A binder for Cytospin-A has to solve a mixed chemical problem. The site combines aromatic and aliphatic side chains, displayed on helices and a loop, with polar and charged groups that give up water when covered. All structures and outcomes here are computed, so each gain or loss in binding is a prediction and not a measurement.

Target sequence: SQKIDITNFSSSWNDGLAFCAVLHTYLPAHIPYQELGSQDKRRNFTLAFQAAESVGIKCTLDLNEMAHTERPDWQSVMTYVTAIYKYFET

Starting minibinder, 90 residues: EEEEEEDEEEEEDEEELKREFMEGFREFKRENAGLPGLRLFLKLFVFAAEEGEGLLEDFRNNPRAYRRLEALLQDLADKFAAELQAEMEQ

Structure prediction before any mutation:
């Protein structure tokens, strides 16, 4: 897939691609990142959330909420991303 | 007059918080020079989450101030994320 475009802590995460990029870094077999696009948000979120759950990272985000929110709550995004980071990097 | 004084006090709080947050980001960049792009973004997210939580702690019981300062921190964090993205593309 293309270079990830993360320029903020809210709307950059609203199509699920950023989450997929993060999880692909650590779990490449779980995410067919090269095939993903911004148009199928639910697929992107599902793949990322399922990959994280497969290693025991509890999902603190709601897929339906994320898929319908253009500007997700930045603290909620940061909480989840922080959990991923700490699982893999600490 | 009192309304004006409250606005000035809020601006002073915002300026101090900006200065503290900016100083933290400068230190973050120094300490993390050379990290690969996505991992640098992940570490930035963790840093912003932890630094922001610490700075906002004193305002938990003042919802108006909390919301304004949280929005300020989000804006500053988004600005740094965008700068980091631009630097990696160079």
């Amino acid at each position: 897939s293309q270079k990830i475009d993360i320029t903020n802590f809210s709307s950059s995460w609203n199509d699920g691609l950023a989450f997929c990029a993060v999880l692909h870094t650590y779990l490449p077999a779980h995410i067919p990142y090269q095939e993903l696009g911004s148009q199928d948000k639910r697929r992107n979120f599902t793949l990322a959330f399922q990959a994280a759950e497969s290693v025991g990272i509890k999902c603190t985000l709601d897929l339906n909420e994320m898929a319908h929110t253009e500007r997700p709550d930045w603290q909620s995004v940061m909480t989840y991303v922080t959990a991923i980071y700490k699982y893999f990097e600490t | 007059e009192e309304e004006e004084e409250e606005d000035e006090e809020e601006e002073e709080d915002e300026e101090e918080l900006k200065r503290e947050f900016m100083e933290g980001f400068r230190e973050f960049k120094r300490e993390n020079a050379g990290l690969p792009g996505l991992r640098l973004f992940l570490k930035l997210f963790v840093f912003a989450a932890e630094e922001g939580e610490g700075l906002l702690e004193d305002f938990r019981n003042n919802p108006r101030a909390y919301r304004r300062l949280e929005a300020l921190l989000q804006d500053l964090a988004d600005k740094f994320a965008a700068e980091l993205q631009a630097e990696m593309e160079q």

The binder meets the target with its second and third helices. Each mutant is made from, and compared with, the best design so far, called the baseline.

The first mutant, E53M, replaces a helix 2 glutamate that has no lasting target contact. It is predicted to be neutral and is not kept. The methionine reaches target M78, but contacts with target V22 and F9 lapse elsewhere, perhaps cancelling the gain.

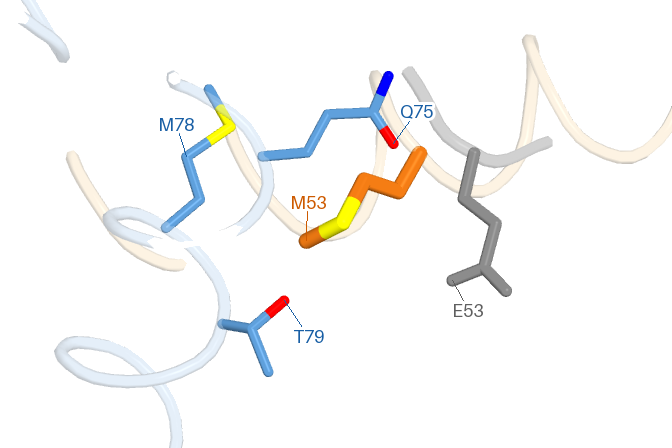
E53M beside target Q75, M78 and T79, with the old side chain gray, the new one orange and target residues blue. Throughout, dashed lines are the polar contacts of just the one model drawn; a bond that most other predictions lack is treated as absent in the text.

E53M/A81L adds a change in helix 3, where alanine touches target F9. The prediction is again neutral, and the baseline stands. Methionine meets target M78 and leucine covers target N8 and F9, so added contact need not mean improvement.

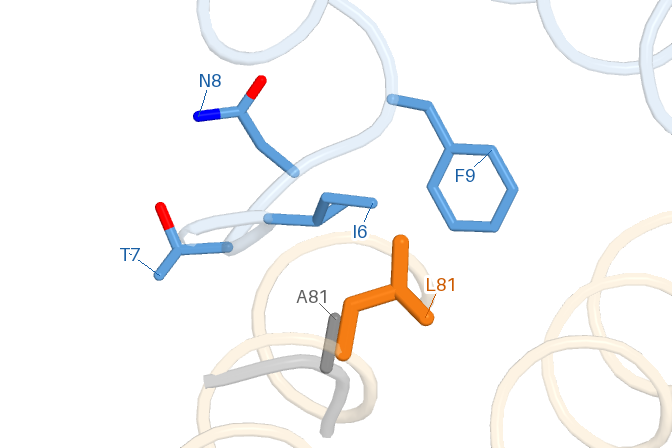
A81L with target I6, T7, N8 and F9.

E70Q/D78Q turns two helix 3 acids into amides. E70 hydrogen-bonds to target W74 and Q75 near the like-charged D73, while D78 touches target N8 and bonds to the F9 backbone. The pair is expected to hurt and is dropped. The mutant cannot be placed reliably on the target, leaving the cause unclear.

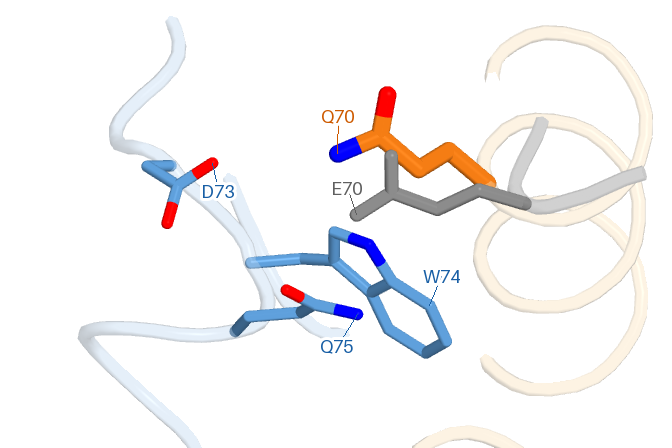
E70Q overlaid on the earlier pose, with target D73, W74 and Q75.

L38F/A49G/Q85K alters a leucine against target A21 and V22, an alanine against target M78, and a glutamine contacting target T7 and the I4 backbone. The predicted effect is positive, and this becomes the baseline. Phenylalanine spans target I6 and V22, glycine only grazes the surface, and lysine forms a salt bridge with target D5. Broader nonpolar cover and charge pairing may both contribute, but neither is tested alone.

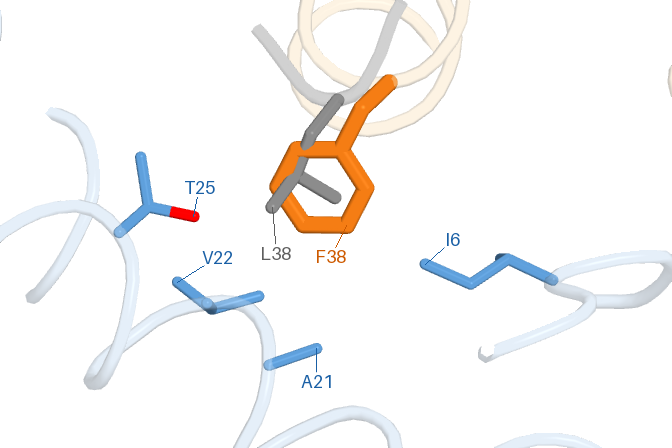
L38F among target I6, A21, V22 and T25.

F45W/A48Y enlarges two helix 2 residues. F45 nestles among target I6, N8, F9, W13 and M78, and A48 touches target F9. The mutant is predicted to be strongly deleterious and is discarded. No dependable complex emerges; crowding by either larger ring is plausible.

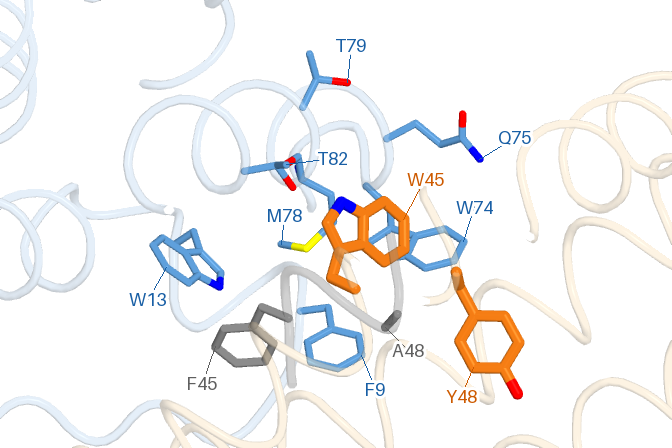
F45W/A48Y overlaid on the earlier pose, with target residues including F9, W13 and M78.

E70S shortens the glutamate near target D73, which in this baseline rests on target W74 without its earlier hydrogen bonds. The change is expected to help and is kept. Serine hydrogen-bonds to that tryptophan through both side chain and backbone. Relief of repulsion may contribute, but the E70Q/D78Q mutant also removed the charge, so the fit of the small hydroxyl group probably matters too.

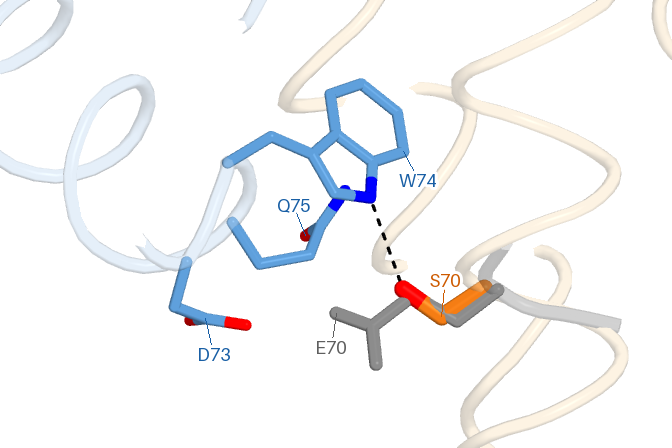
E70S beside target D73, W74 and Q75.

V46M lengthens a helix 2 valine lying against target T82 and Y85. It comes out far behind in the prediction, so valine stays. Methionine keeps the same partners, while binder E50 loses target T82. These contacts hardly explain so large an effect, though the space may suit only a compact side chain.

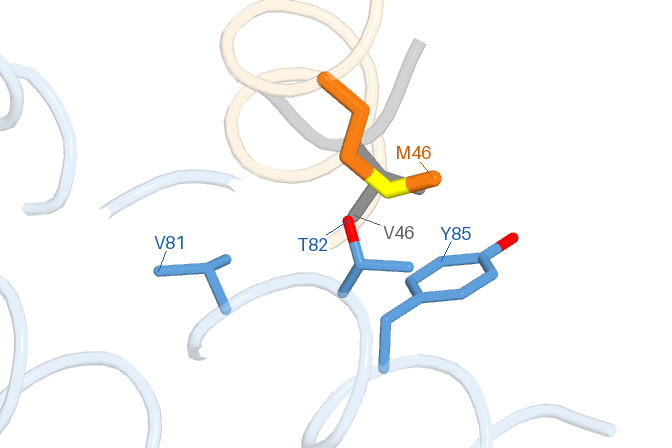
V46M with target V81, T82 and Y85.

One turn away, L42M replaces a leucine touching target V22, Y26 and Y85. It is predicted to be beneficial and joins the baseline. Methionine exchanges target Y26 for V81, and binder F38 takes over the tyrosine. The flexible chain may let these neighbors share the nonpolar surface better.

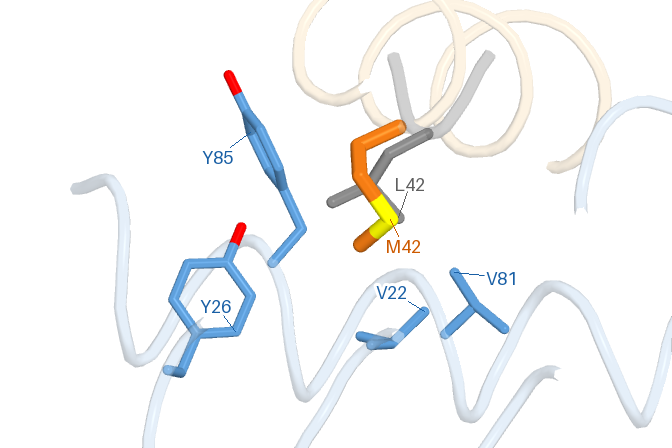
L42M among target V22, Y26, V81 and Y85.

G52M adds a side chain to a helix 2 glycine that just brushes target Q75. The predicted effect is strongly negative, and glycine is retained. Methionine lands on target W74, while binder S70 loses its backbone bond there and binder F45 leaves target I6. The bulk may shift the binder on the site.

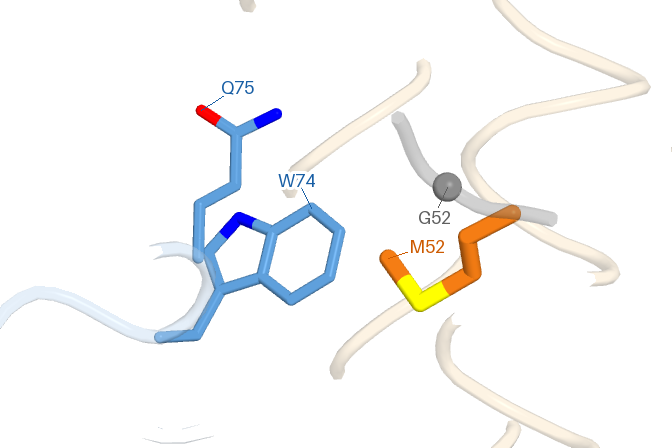
G52M beside target W74 and Q75.

F45L removes the ring that sits among target I6, F9, W13, M78 and V81. It is expected to hurt greatly and is not adopted. Leucine loses target I6 and M78, suggesting that it is too small to fill this hydrophobic pocket.

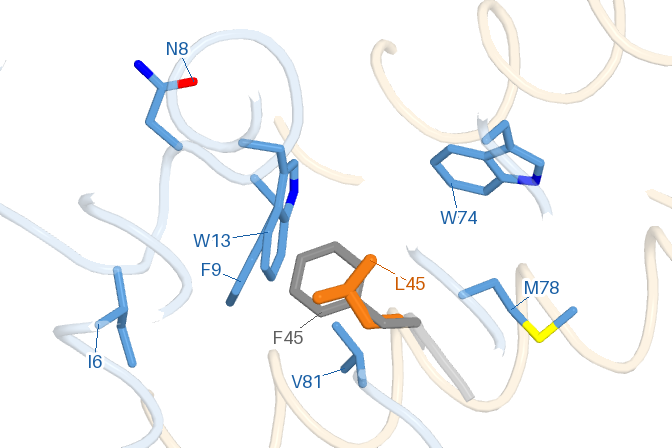
F45L with target residues including I6, F9, W13, M78 and V81.

Q74E charges a helix 3 glutamine that lies on target W74 and hydrogen-bonds to the target F9 backbone. It is predicted to be neutral, so glutamine remains. A salt bridge forms with target R71, possibly offset by loss of the backbone bond and of the bond from binder D78 to target S10.

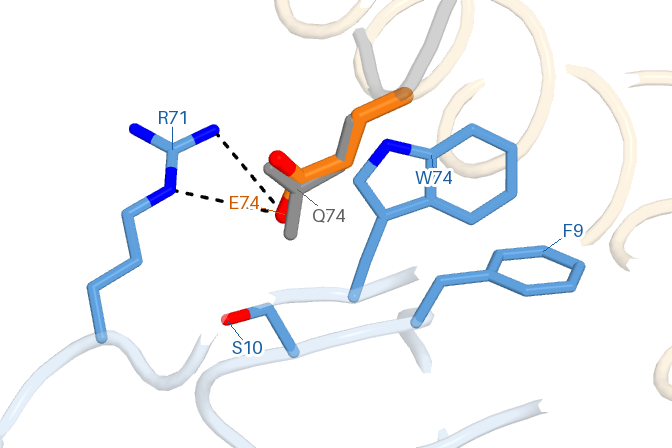
Q74E with target F9, S10, R71 and W74.

F25L/F45L/G52M changes a helix 1 residue without steady target contact, the pocket phenylalanine, and the glycine near target Q75. It comes out far behind in the prediction and is set aside. L25 stays off the target, L45 touches only target F9 and M78, and M52 meets target F9 and W74. The separate penalties at positions 45 and 52 seem to persist.

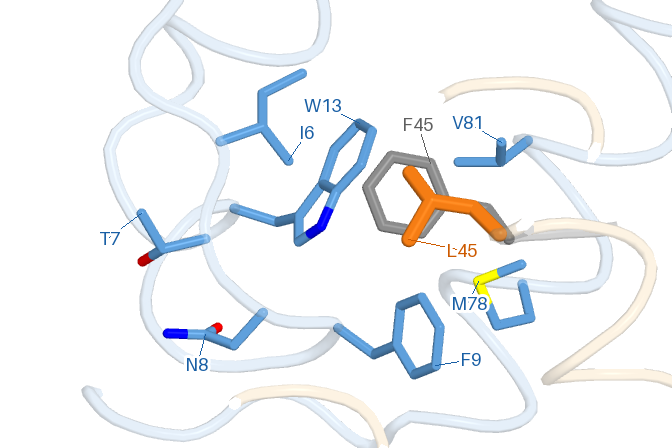
F45L in the triple mutant, with target residues including I6, F9, W13 and M78.

M42L/G52M/Q74E alters the methionine on target V22, V81 and Y85, the same glycine, and the glutamine on target W74. It is predicted to be strongly deleterious, leaving the baseline unchanged. Leucine regains target Y26, methionine covers target W74 and M78, and glutamate pairs with target R71. G52M is the likeliest cause, given its effect alone.

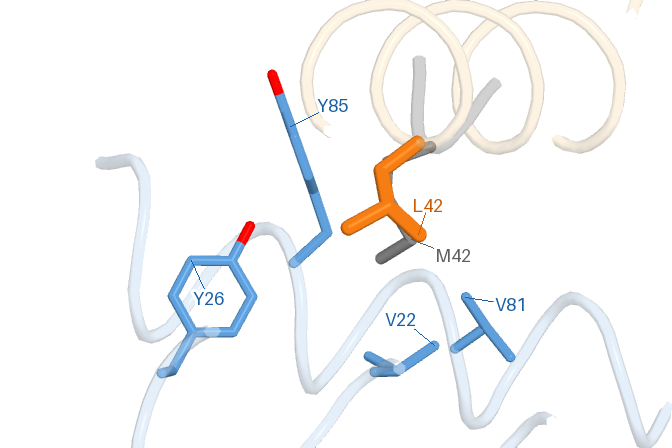
M42L in the triple mutant, with target V22, Y26, V81 and Y85.

M42L/A81L combines that reversal at position 42 with replacement of the alanine on target F9. It comes out ahead in the prediction and becomes the baseline. L42 trades target V81 for Y26, and L81 lies along target T7, N8 and F9. Only A81L separates this design from the baseline established by E70S, so fuller coverage of the target loop probably supplies the gain. Its earlier neutral result alongside E53M suggests that the benefit depends on context.

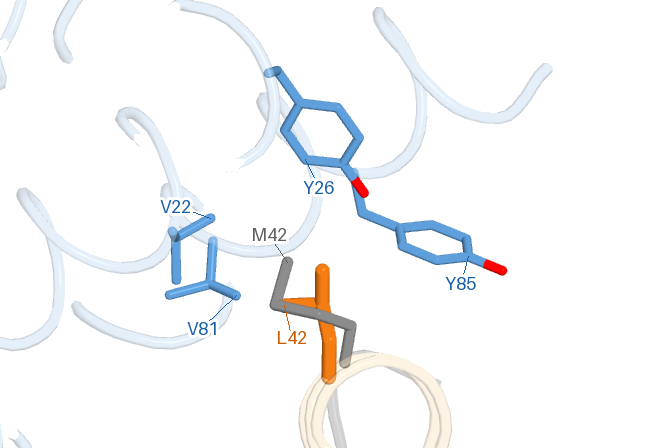
M42L in the double mutant, with target V22, Y26, V81 and Y85.

F25L/F45L/G52M is now made in this background, where F25 lacks steady contact, F45 touches target I6, F9, W13 and M78, and G52 skims target W74 and Q75. The predicted effect is neutral, and the changes are not kept. L45 holds target F9 and W13, M52 meets target F9 and W74, and binder F38 and F41 reach target I4 and I6, respectively. These contacts may compensate, but most also appeared with the same changes before, so the tolerance is not well explained.

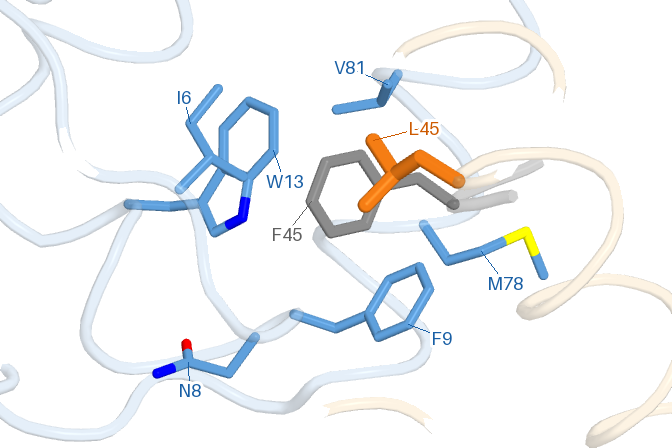
F45L in the L81 background, with target residues including I6, F9, W13 and M78.

E10D/F45L pairs the same pocket change with shortening of a helix 1 glutamate that has no regular target partner. It is expected to hurt greatly and is discarded. D10 gains no contact, and L45 fails to reach target I6, which points again to the missing ring.

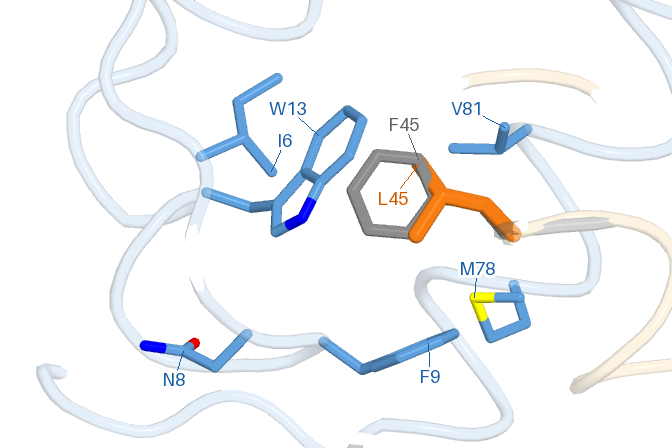
F45L in the double mutant, with target I6, N8, F9, W13, M78 and V81.

F21L/E53M/Q74E changes a helix 1 phenylalanine grazing target W74, a glutamate now bonded through its backbone to target Q75, and the glutamine on target W74. The predicted effect is strongly negative, and the baseline holds. L21 has no steady contact, M53 lies on target W74 and Q75, and E74 scarcely reaches target R71. Because E53M and Q74E were each neutral earlier, F21L may disturb the binder's own packing, although it is never tested alone.

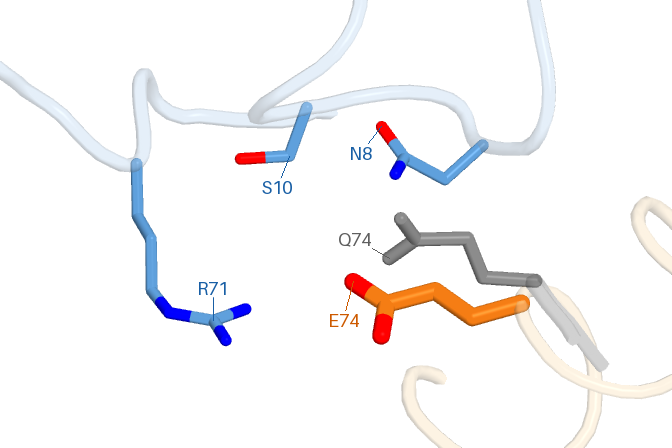
Q74E with the old binder overlaid on the new pose, beside target N8, S10 and R71.

The best design overall carries L38F/A49G/E70S/A81L/Q85K. It comes out far ahead of the start in the prediction, with a confidently modelled interface.

Final sequence: EEEEEEDEEEEEDEEELKREFMEGFREFKRENAGLPGFRLFLKLFVFAGEEGEGLLEDFRNNPRAYRRLSALLQDLADKFLAELKAEMEQ

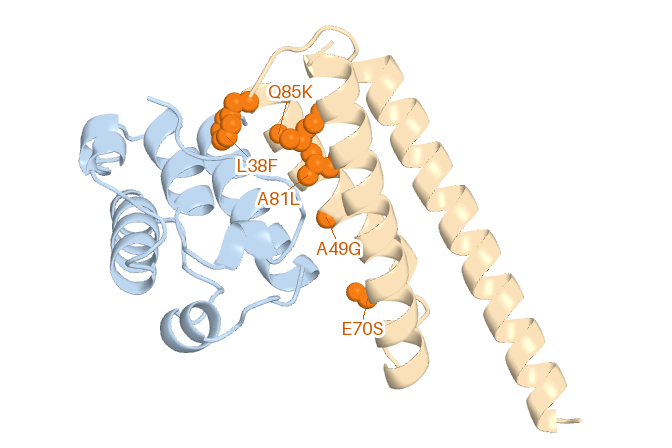
The final complex, with the target pale blue, the binder pale orange and side chains that differ from the start as orange spheres.

For this target, the predictions favor a closely fitted hydrophobic face on binder helix 2: phenylalanine at 45 for the pocket around target F9 and W13, compact valine at 46, and leucine or methionine at 42. On helix 3 they favor serine at 70, hydrogen-bonded to target W74, and leucine at 81 along the target loop. Binder F38, G49 and K85 are supported only as a group. Around this core, binder R39, E50 and K85 pair with target E89, K86 and D5, respectively.

The predictions generally disfavor leucine at 45 and methionine at 52, although one combination tolerates both. They also argue against methionine at 46, larger aromatics at 45 and 48 together, and glutamines at 70 and 78 together.